Engineer: The site on our target, a DUF4160 domain-containing protein from Pseudomonadota, mixes hydrophobic side chains with charged ones and exposed strand backbone. A binder has to cover the greasy surface while satisfying the polar groups beside it.

The target sequence is: MPAILTLNGLKVVIYPADHRPAHVHVQGAGFEIVFDLNCPDGPLDVRNIKGNVSNASIRRVAKLIVPSLSTLCGAWRDIHGNYK

The starting nanobody is: EVQLVESGGGLVQPGGSLRLSCAASGFTISKAYMSWVRQAPGKGLEWIGRIKVSGNTDYNPSLKSLVTISRDNSKNTLYLQMNSLRAEDTATYYCAKEDQYLGLLPGNLEDLEYWGQGTTVTVSS

Backbone model:
Amino acid sequence: MPAILTLNGLKVVIYPADHRPAHVHVQGAGFEIVFDLNCPDGPLDVRNIKGNVSNASIRRVAKLIVPSLSTLCGAWRDIHGNYK
Amino acid sequence: EVQLVESGGGLVQPGGSLRLSCAASGFTISKAYMSWVRQAPGKGLEWIGRIKVSGNTDYNPSLKSLVTISRDNSKNTLYLQMNSLRAEDTATYYCAKEDQYLGLLPGNLEDLEYWGQGTTVTVSS
Repeated sequence: MPAILTLNGLKVVIYPADHRPAHVHVQGAGFEIVFDLNCPDGPLDVRNIKGNVSNASIRRVAKLIVPSLSTLCGAWRDIHGNYK
Repeated sequence: EVQLVESGGGLVQPGGSLRLSCAASGFTISKAYMSWVRQAPGKGLEWIGRIKVSGNTDYNPSLKSLVTISRDNSKNTLYLQMNSLRAEDTATYYCAKEDQYLGLLPGNLEDLEYWGQGTTVTVSS
């Protein structure tokens, strides 16, 4: 299961079985955050959280992901076609 | 340049209704998360709710039954419908545009990047 990106030890994953609308799974130690991408221009939105992660950490993770938004939206389209 | 101009405030009787408008320029409101926030005299800011790019809404649970947020994309205008108004709803009401890239937690005022100047609602007998 290949990550699209690895950023500061976080794996950013799009699964072949994922469904619209466009989103990514961000996996860290003991947690996963699912962000809706709202492609092509954002904003990132939290769809789901698994595990224990503070609001401050969620914000920090999202800020880390934002510079890669266009890459992630492109990867979604390469795998799934349409954003929504 | 992003501009937000609120209107529709004024004096209203208890139990009355009012619709506020927020005219947006410099961006397309259907491509942004947009919020309403209020500030009662001498109090802190209170987030009311938001409309997302999808058109879905999130509301402050304490206000959910009293307010409805909508937009008219052809007029690039955001609306706040308020019903059953009480004296405690007296406040300055602001519309705000969320950060272009981060629309994370509903009610998080840190993500509100651009603010209007506000319109004042007074609920009084």

How do they meet?

Analyst: All structures and outcomes here are computed, and none is measured. With residues numbered sequentially along each chain, the binder's CDR3 hydrogen bonds to the backbone of target Leu44 and lays side chains against the neighboring helical surface. Binder Tyr33, Arg50 and Lys52 converge on target Asp45, and binder Asp111 forms a salt bridge with target Arg59.

Engineer: What does binder Leu102 to Phe do in CDR3?

Analyst: It is predicted to diminish binding. Leucine rests against target Ala62, Lys63 and Val66. Phenylalanine keeps the first two and adds Leu44 and Arg59, but gives up Val66. The flat ring may fit this helical surface less well, and the starting design remains the running best.

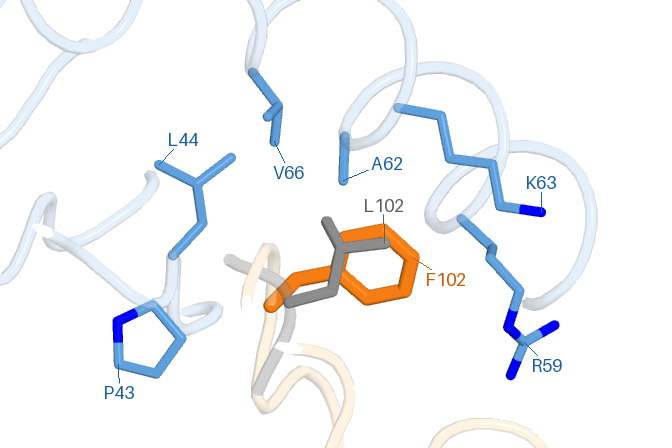
Binder Leu102 to Phe, with the old side chain gray, the new one orange and target residues, including Ala62, Lys63 and Val66, blue. Each close-up shows one of several predicted models, with close polar atoms joined by dashes; some don't hold up in repeat predictions, and the text doesn't count them.

Engineer: And binder Val53 to Leu, in CDR2?

Analyst: This variant ranks higher and becomes the running best. Valine touches only target Asn38, whereas the longer leucine also reaches Pro43, probably covering more of that loop's nonpolar surface. Elsewhere, binder Tyr101 gains contact with target Leu69.

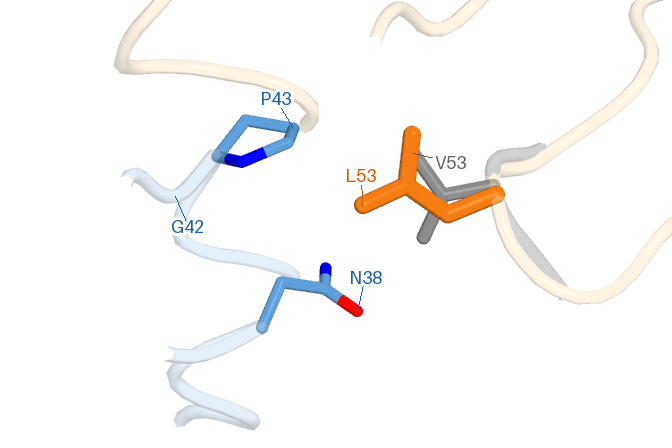
Binder Val53 to Leu beside target Asn38, Gly42 and Pro43.

Engineer: With Leu53 in place, how does binder Leu102 to Phe fare?

Analyst: Predicted binding is greatly reduced. The ring leaves leucine's contacts with target Ala62 and Lys63 and merely grazes Pro43 and Leu44. Binder Tyr101 loses target Leu69, and binder Glu110 loses a salt bridge to target Arg59, suggesting that the bulk disturbs the wider loop.

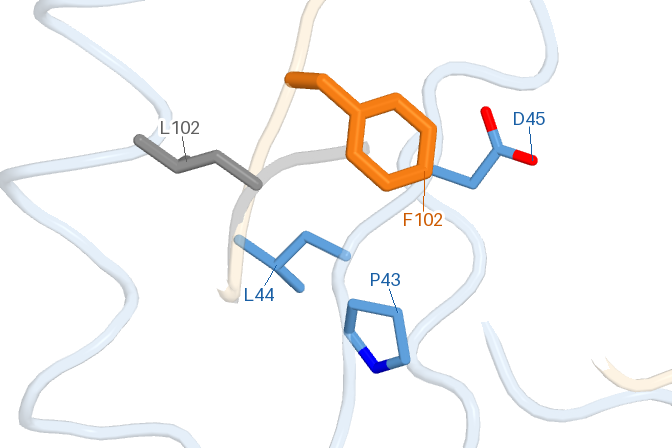
Binder Leu102 to Phe near target Pro43, Leu44 and Asp45, with the old binder laid onto the new pose.

Engineer: What about binder Leu104 to Ile, in CDR3?

Analyst: It is predicted to boost binding, so Ile104 joins Leu53 in the running best. Leucine sits among target Phe35, Leu44, Val46, Arg59 and Ala62, between strands and helix. Isoleucine keeps all of these and adds Ile58. The two are the same size, so branching nearer the backbone seems to suit this largely hydrophobic pocket.

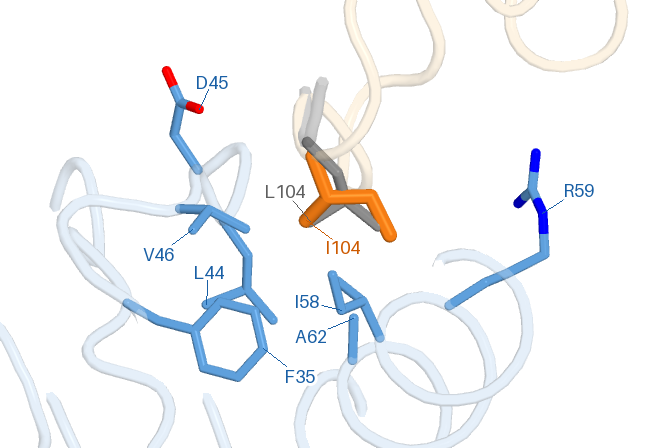
Binder Leu104 to Ile among target Phe35, Leu44, Val46, Ile58, Arg59 and Ala62.

Engineer: In CDR1, what comes of binder Tyr33 to Phe?

Analyst: The modelled interface deteriorates sharply. The ring still lies against target Pro43 and Asp45, but without the hydroxyl, the hydrogen bonds to Asn38 and Asp45 vanish. That likely leaves polar groups covered but less well satisfied. Binder Glu110 also loses contact with target Arg59.

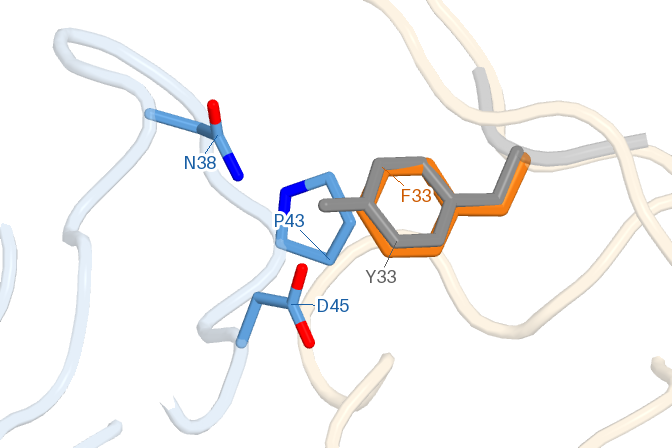
Binder Tyr33 to Phe with target Asn38, Pro43 and Asp45.

Engineer: And binder Gly103 to Arg, in CDR3?

Analyst: That is computed to be strongly unfavorable. Glycine makes a backbone hydrogen bond with target Leu44, and such a close approach may leave no room for a long side chain. The variant cannot be placed reliably on the target, so crowding is only an inference.

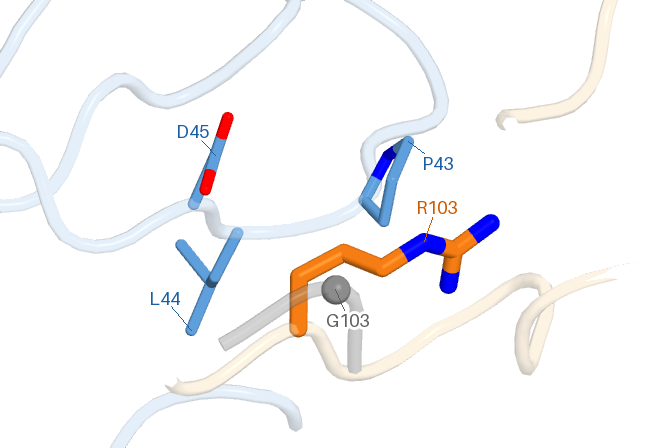
Binder Gly103 to Arg near target Pro43, Leu44 and Asp45.

Engineer: How does binder Tyr33 to Met compare with the running best?

Analyst: It ranks far lower. Like phenylalanine, methionine touches target Pro43 and Asp45 but lacks the hydrogen bonds to Asn38 and Asp45, so nonpolar contact alone appears insufficient. Binder Gln100 also loses its hydrogen bond to target Asp41, and binder Tyr101 parts from target Leu69.

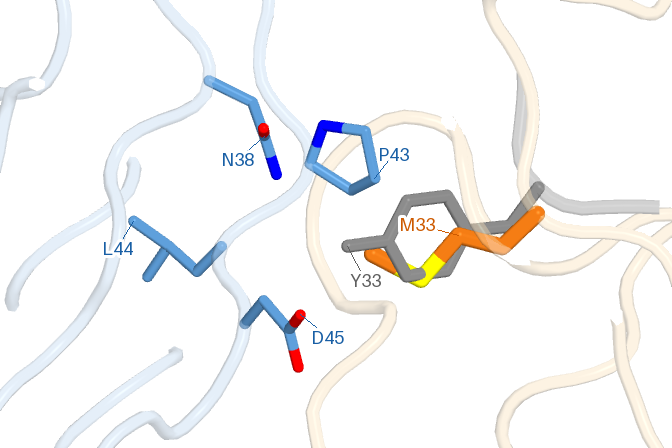
Binder Tyr33 to Met beside target Asn38, Pro43, Leu44 and Asp45.

Engineer: What happens with binder Gly103 to His?

Analyst: Predicted binding is severely reduced, and no dependable pose emerges. Histidine is shorter than arginine and mostly neutral, which points to bulk more than charge as the obstacle beside target Leu44. The loop may also need backbone angles that glycine adopts most easily.

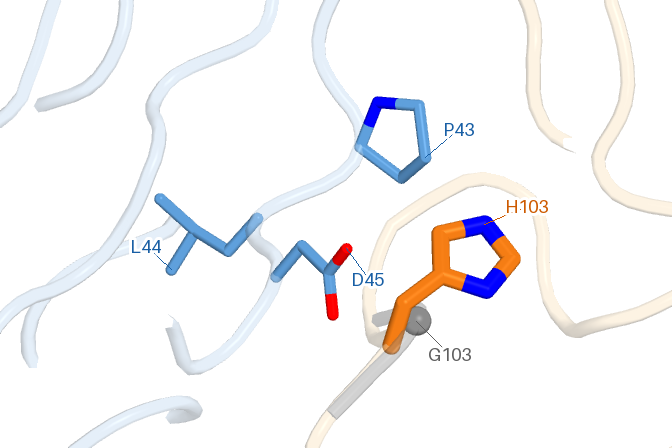
Binder Gly103 to His with target Pro43, Leu44 and Asp45.

Engineer: And binder Leu102 to Ala?

Analyst: The substitution is computed to be highly unfavorable. Alanine loses target Ala62, Lys63 and Val66 and only brushes Pro43 and Leu44. The backbone bond to target Leu44 passes from binder Tyr101 to Gln100, which also meets target Val66, while Tyr101 trades target Leu69 for Lys63. Leucine apparently helps hold the loop in register.

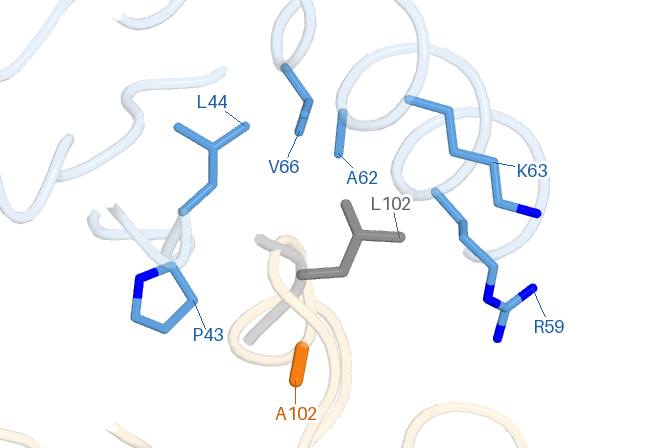
Binder Leu102 to Ala near target Pro43, Leu44, Ala62, Lys63 and Val66.

Engineer: What does binder Tyr101 to Ile do in CDR3?

Analyst: It is predicted to diminish binding greatly. The backbone bond with target Leu44 and the contact with Val66 survive, but Leu69 is lost. Isoleucine is hydrophobic, yet it probably lacks the reach and broad face of the ring.

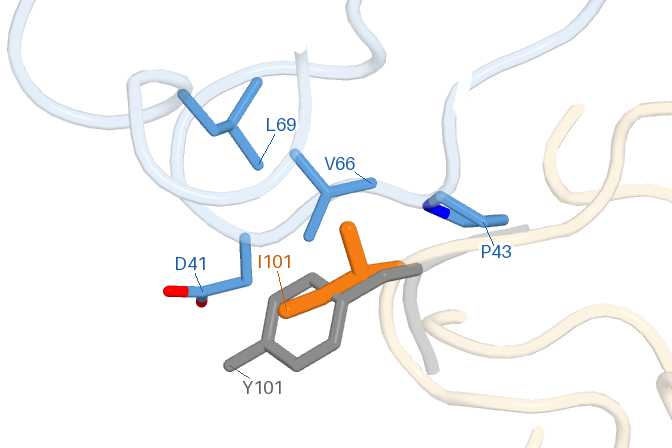
Binder Tyr101 to Ile among target Asp41, Pro43, Val66 and Leu69.

Engineer: And its neighbor, binder Gln100 to Phe?

Analyst: That variant ranks much lower. Glutamine hydrogen bonds to the backbone of target Asp41, which a phenyl ring cannot do. The new pose is uncertain, so the missing bond cannot be separated from the added bulk.

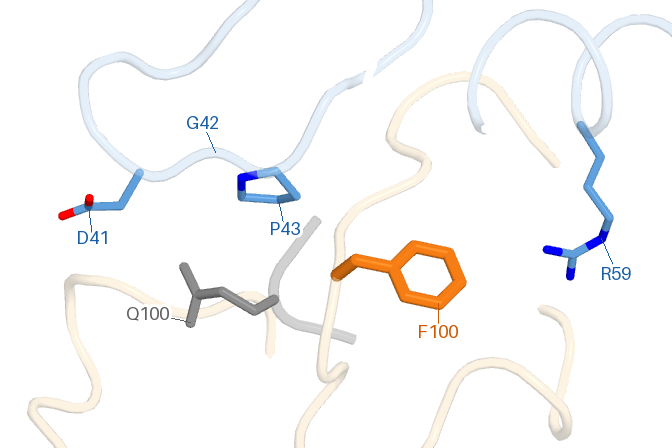
Binder Gln100 to Phe near target Asp41, Gly42 and Pro43, with the variant laid onto the earlier design's pose.

Engineer: How does binder Tyr101 to Glu fare?

Analyst: The modelled interface deteriorates badly, with no trustworthy placement of the binder. Tyrosine lies against target Val66 and Leu69, and a carboxylate would presumably be costly to strip of water beside those hydrophobic residues.

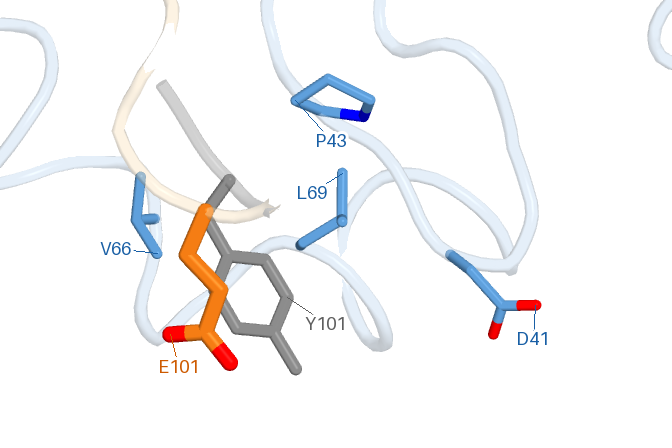
Binder Tyr101 to Glu with target Asp41, Pro43, Val66 and Leu69.

Engineer: What about binder Tyr101 to Arg?

Analyst: Predicted binding is sharply reduced. Arginine retains the backbone bond to target Leu44 and touches Val66, but misses Leu69. Binder Gln100 loses its bond to target Asp41, and target Arg59 meets binder Leu105 while losing Glu110. A long, charged chain seems a poor replacement for the ring.

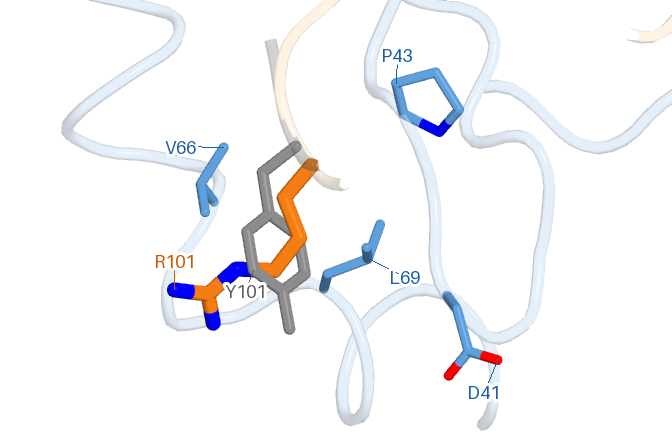
Binder Tyr101 to Arg beside target Asp41, Pro43, Val66 and Leu69.

Engineer: And binder Ile104 to Gly?

Analyst: It is computed to be very unfavorable. Glycine gives up all of isoleucine's pocket contacts and just skims target Asp45. Binder Leu105 picks up target Val46, evidently too little to compensate. Binder Lys52 also loses its salt bridge to target Asp45, and binder Tyr101 loses target Leu69, suggesting that Ile104 anchors the surrounding interface.

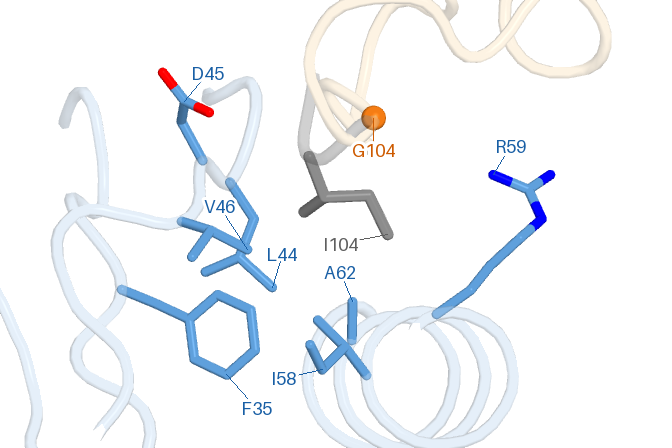
Binder Ile104 to Gly among target Phe35, Leu44, Asp45, Val46 and Ile58.

Engineer: What comes of binder Tyr101 to Phe?

Analyst: It ranks lower, though by less than the other substitutions at this position. Phenylalanine preserves the backbone bond to target Leu44 and the contacts with Val66 and Leu69, which supports a role for the ring. The contacts do not explain why tyrosine does better.

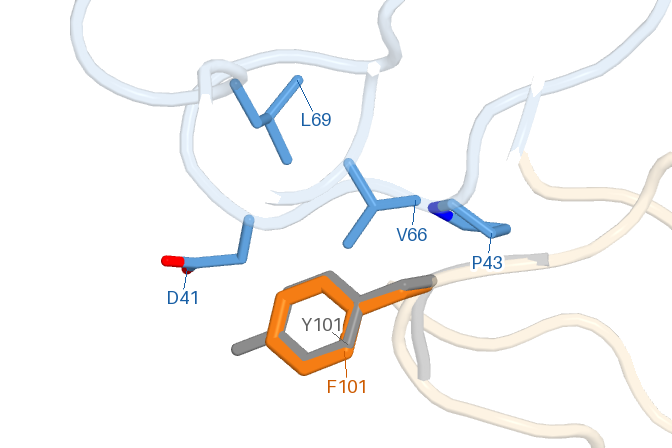
Binder Tyr101 to Phe near target Asp41, Pro43, Val66 and Leu69.

Engineer: And binder Leu102 to Asn?

Analyst: It is predicted to diminish binding severely, and the pose is too uncertain to interpret. Asparagine is close to leucine in size, but its amide is probably ill suited to target Ala62, Val66 and the hydrocarbon stem of Lys63.

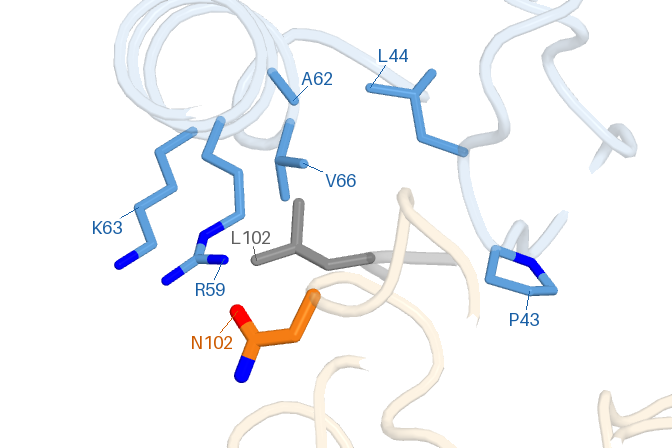
Binder Leu102 to Asn with target Ala62, Lys63 and Val66.

Engineer: Which design is best overall?

Analyst: The one carrying Val53 to Leu and Leu104 to Ile, whose predicted binding is greatly improved over the start and whose interface is modelled with confidence.

Its sequence is: EVQLVESGGGLVQPGGSLRLSCAASGFTISKAYMSWVRQAPGKGLEWIGRIKLSGNTDYNPSLKSLVTISRDNSKNTLYLQMNSLRAEDTATYYCAKEDQYLGILPGNLEDLEYWGQGTTVTVSS

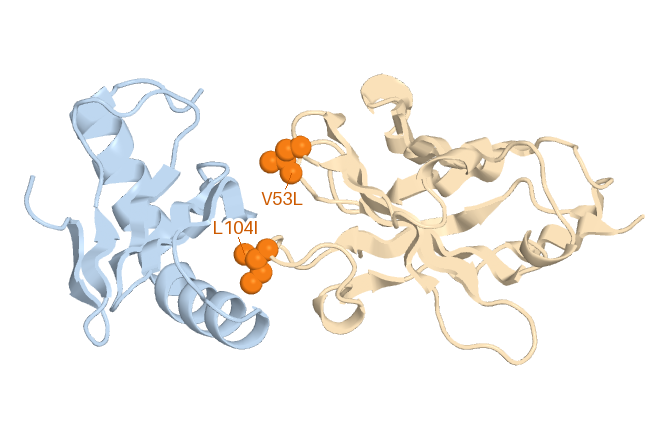
The whole final complex, with the target pale blue, the binder pale orange and the changed side chains, Leu53 and Ile104, as orange spheres.

Engineer: What does this target want from a binder?

Analyst: The predictions favor a CDR3 that pairs with the backbone of target Leu44 through binder Tyr101 and Gly103, surrounded by closely fitted hydrophobic side chains. On the binder, that means isoleucine at 104 for the pocket, leucine at 102 for the helical surface, and an aromatic ring at 101, preferably tyrosine, for target Val66 and Leu69. In CDR2, leucine at 53 extends the contact to target Pro43.

Around that core, they favor hydrogen bonding side chains: binder Tyr33 for target Asn38 and Asp45, and binder Gln100 for the backbone of target Asp41. Salt bridges from binder Arg50 and Lys52 to target Asp45, and from binder Asp111 to target Arg59, persist, although no variant tests them directly. The predictions argue against removing the hydroxyl at 33, replacing the amide at 100 with a phenyl ring, placing charge at 101, making 102 small, polar or aromatic, adding bulk at 103, or emptying the pocket at 104.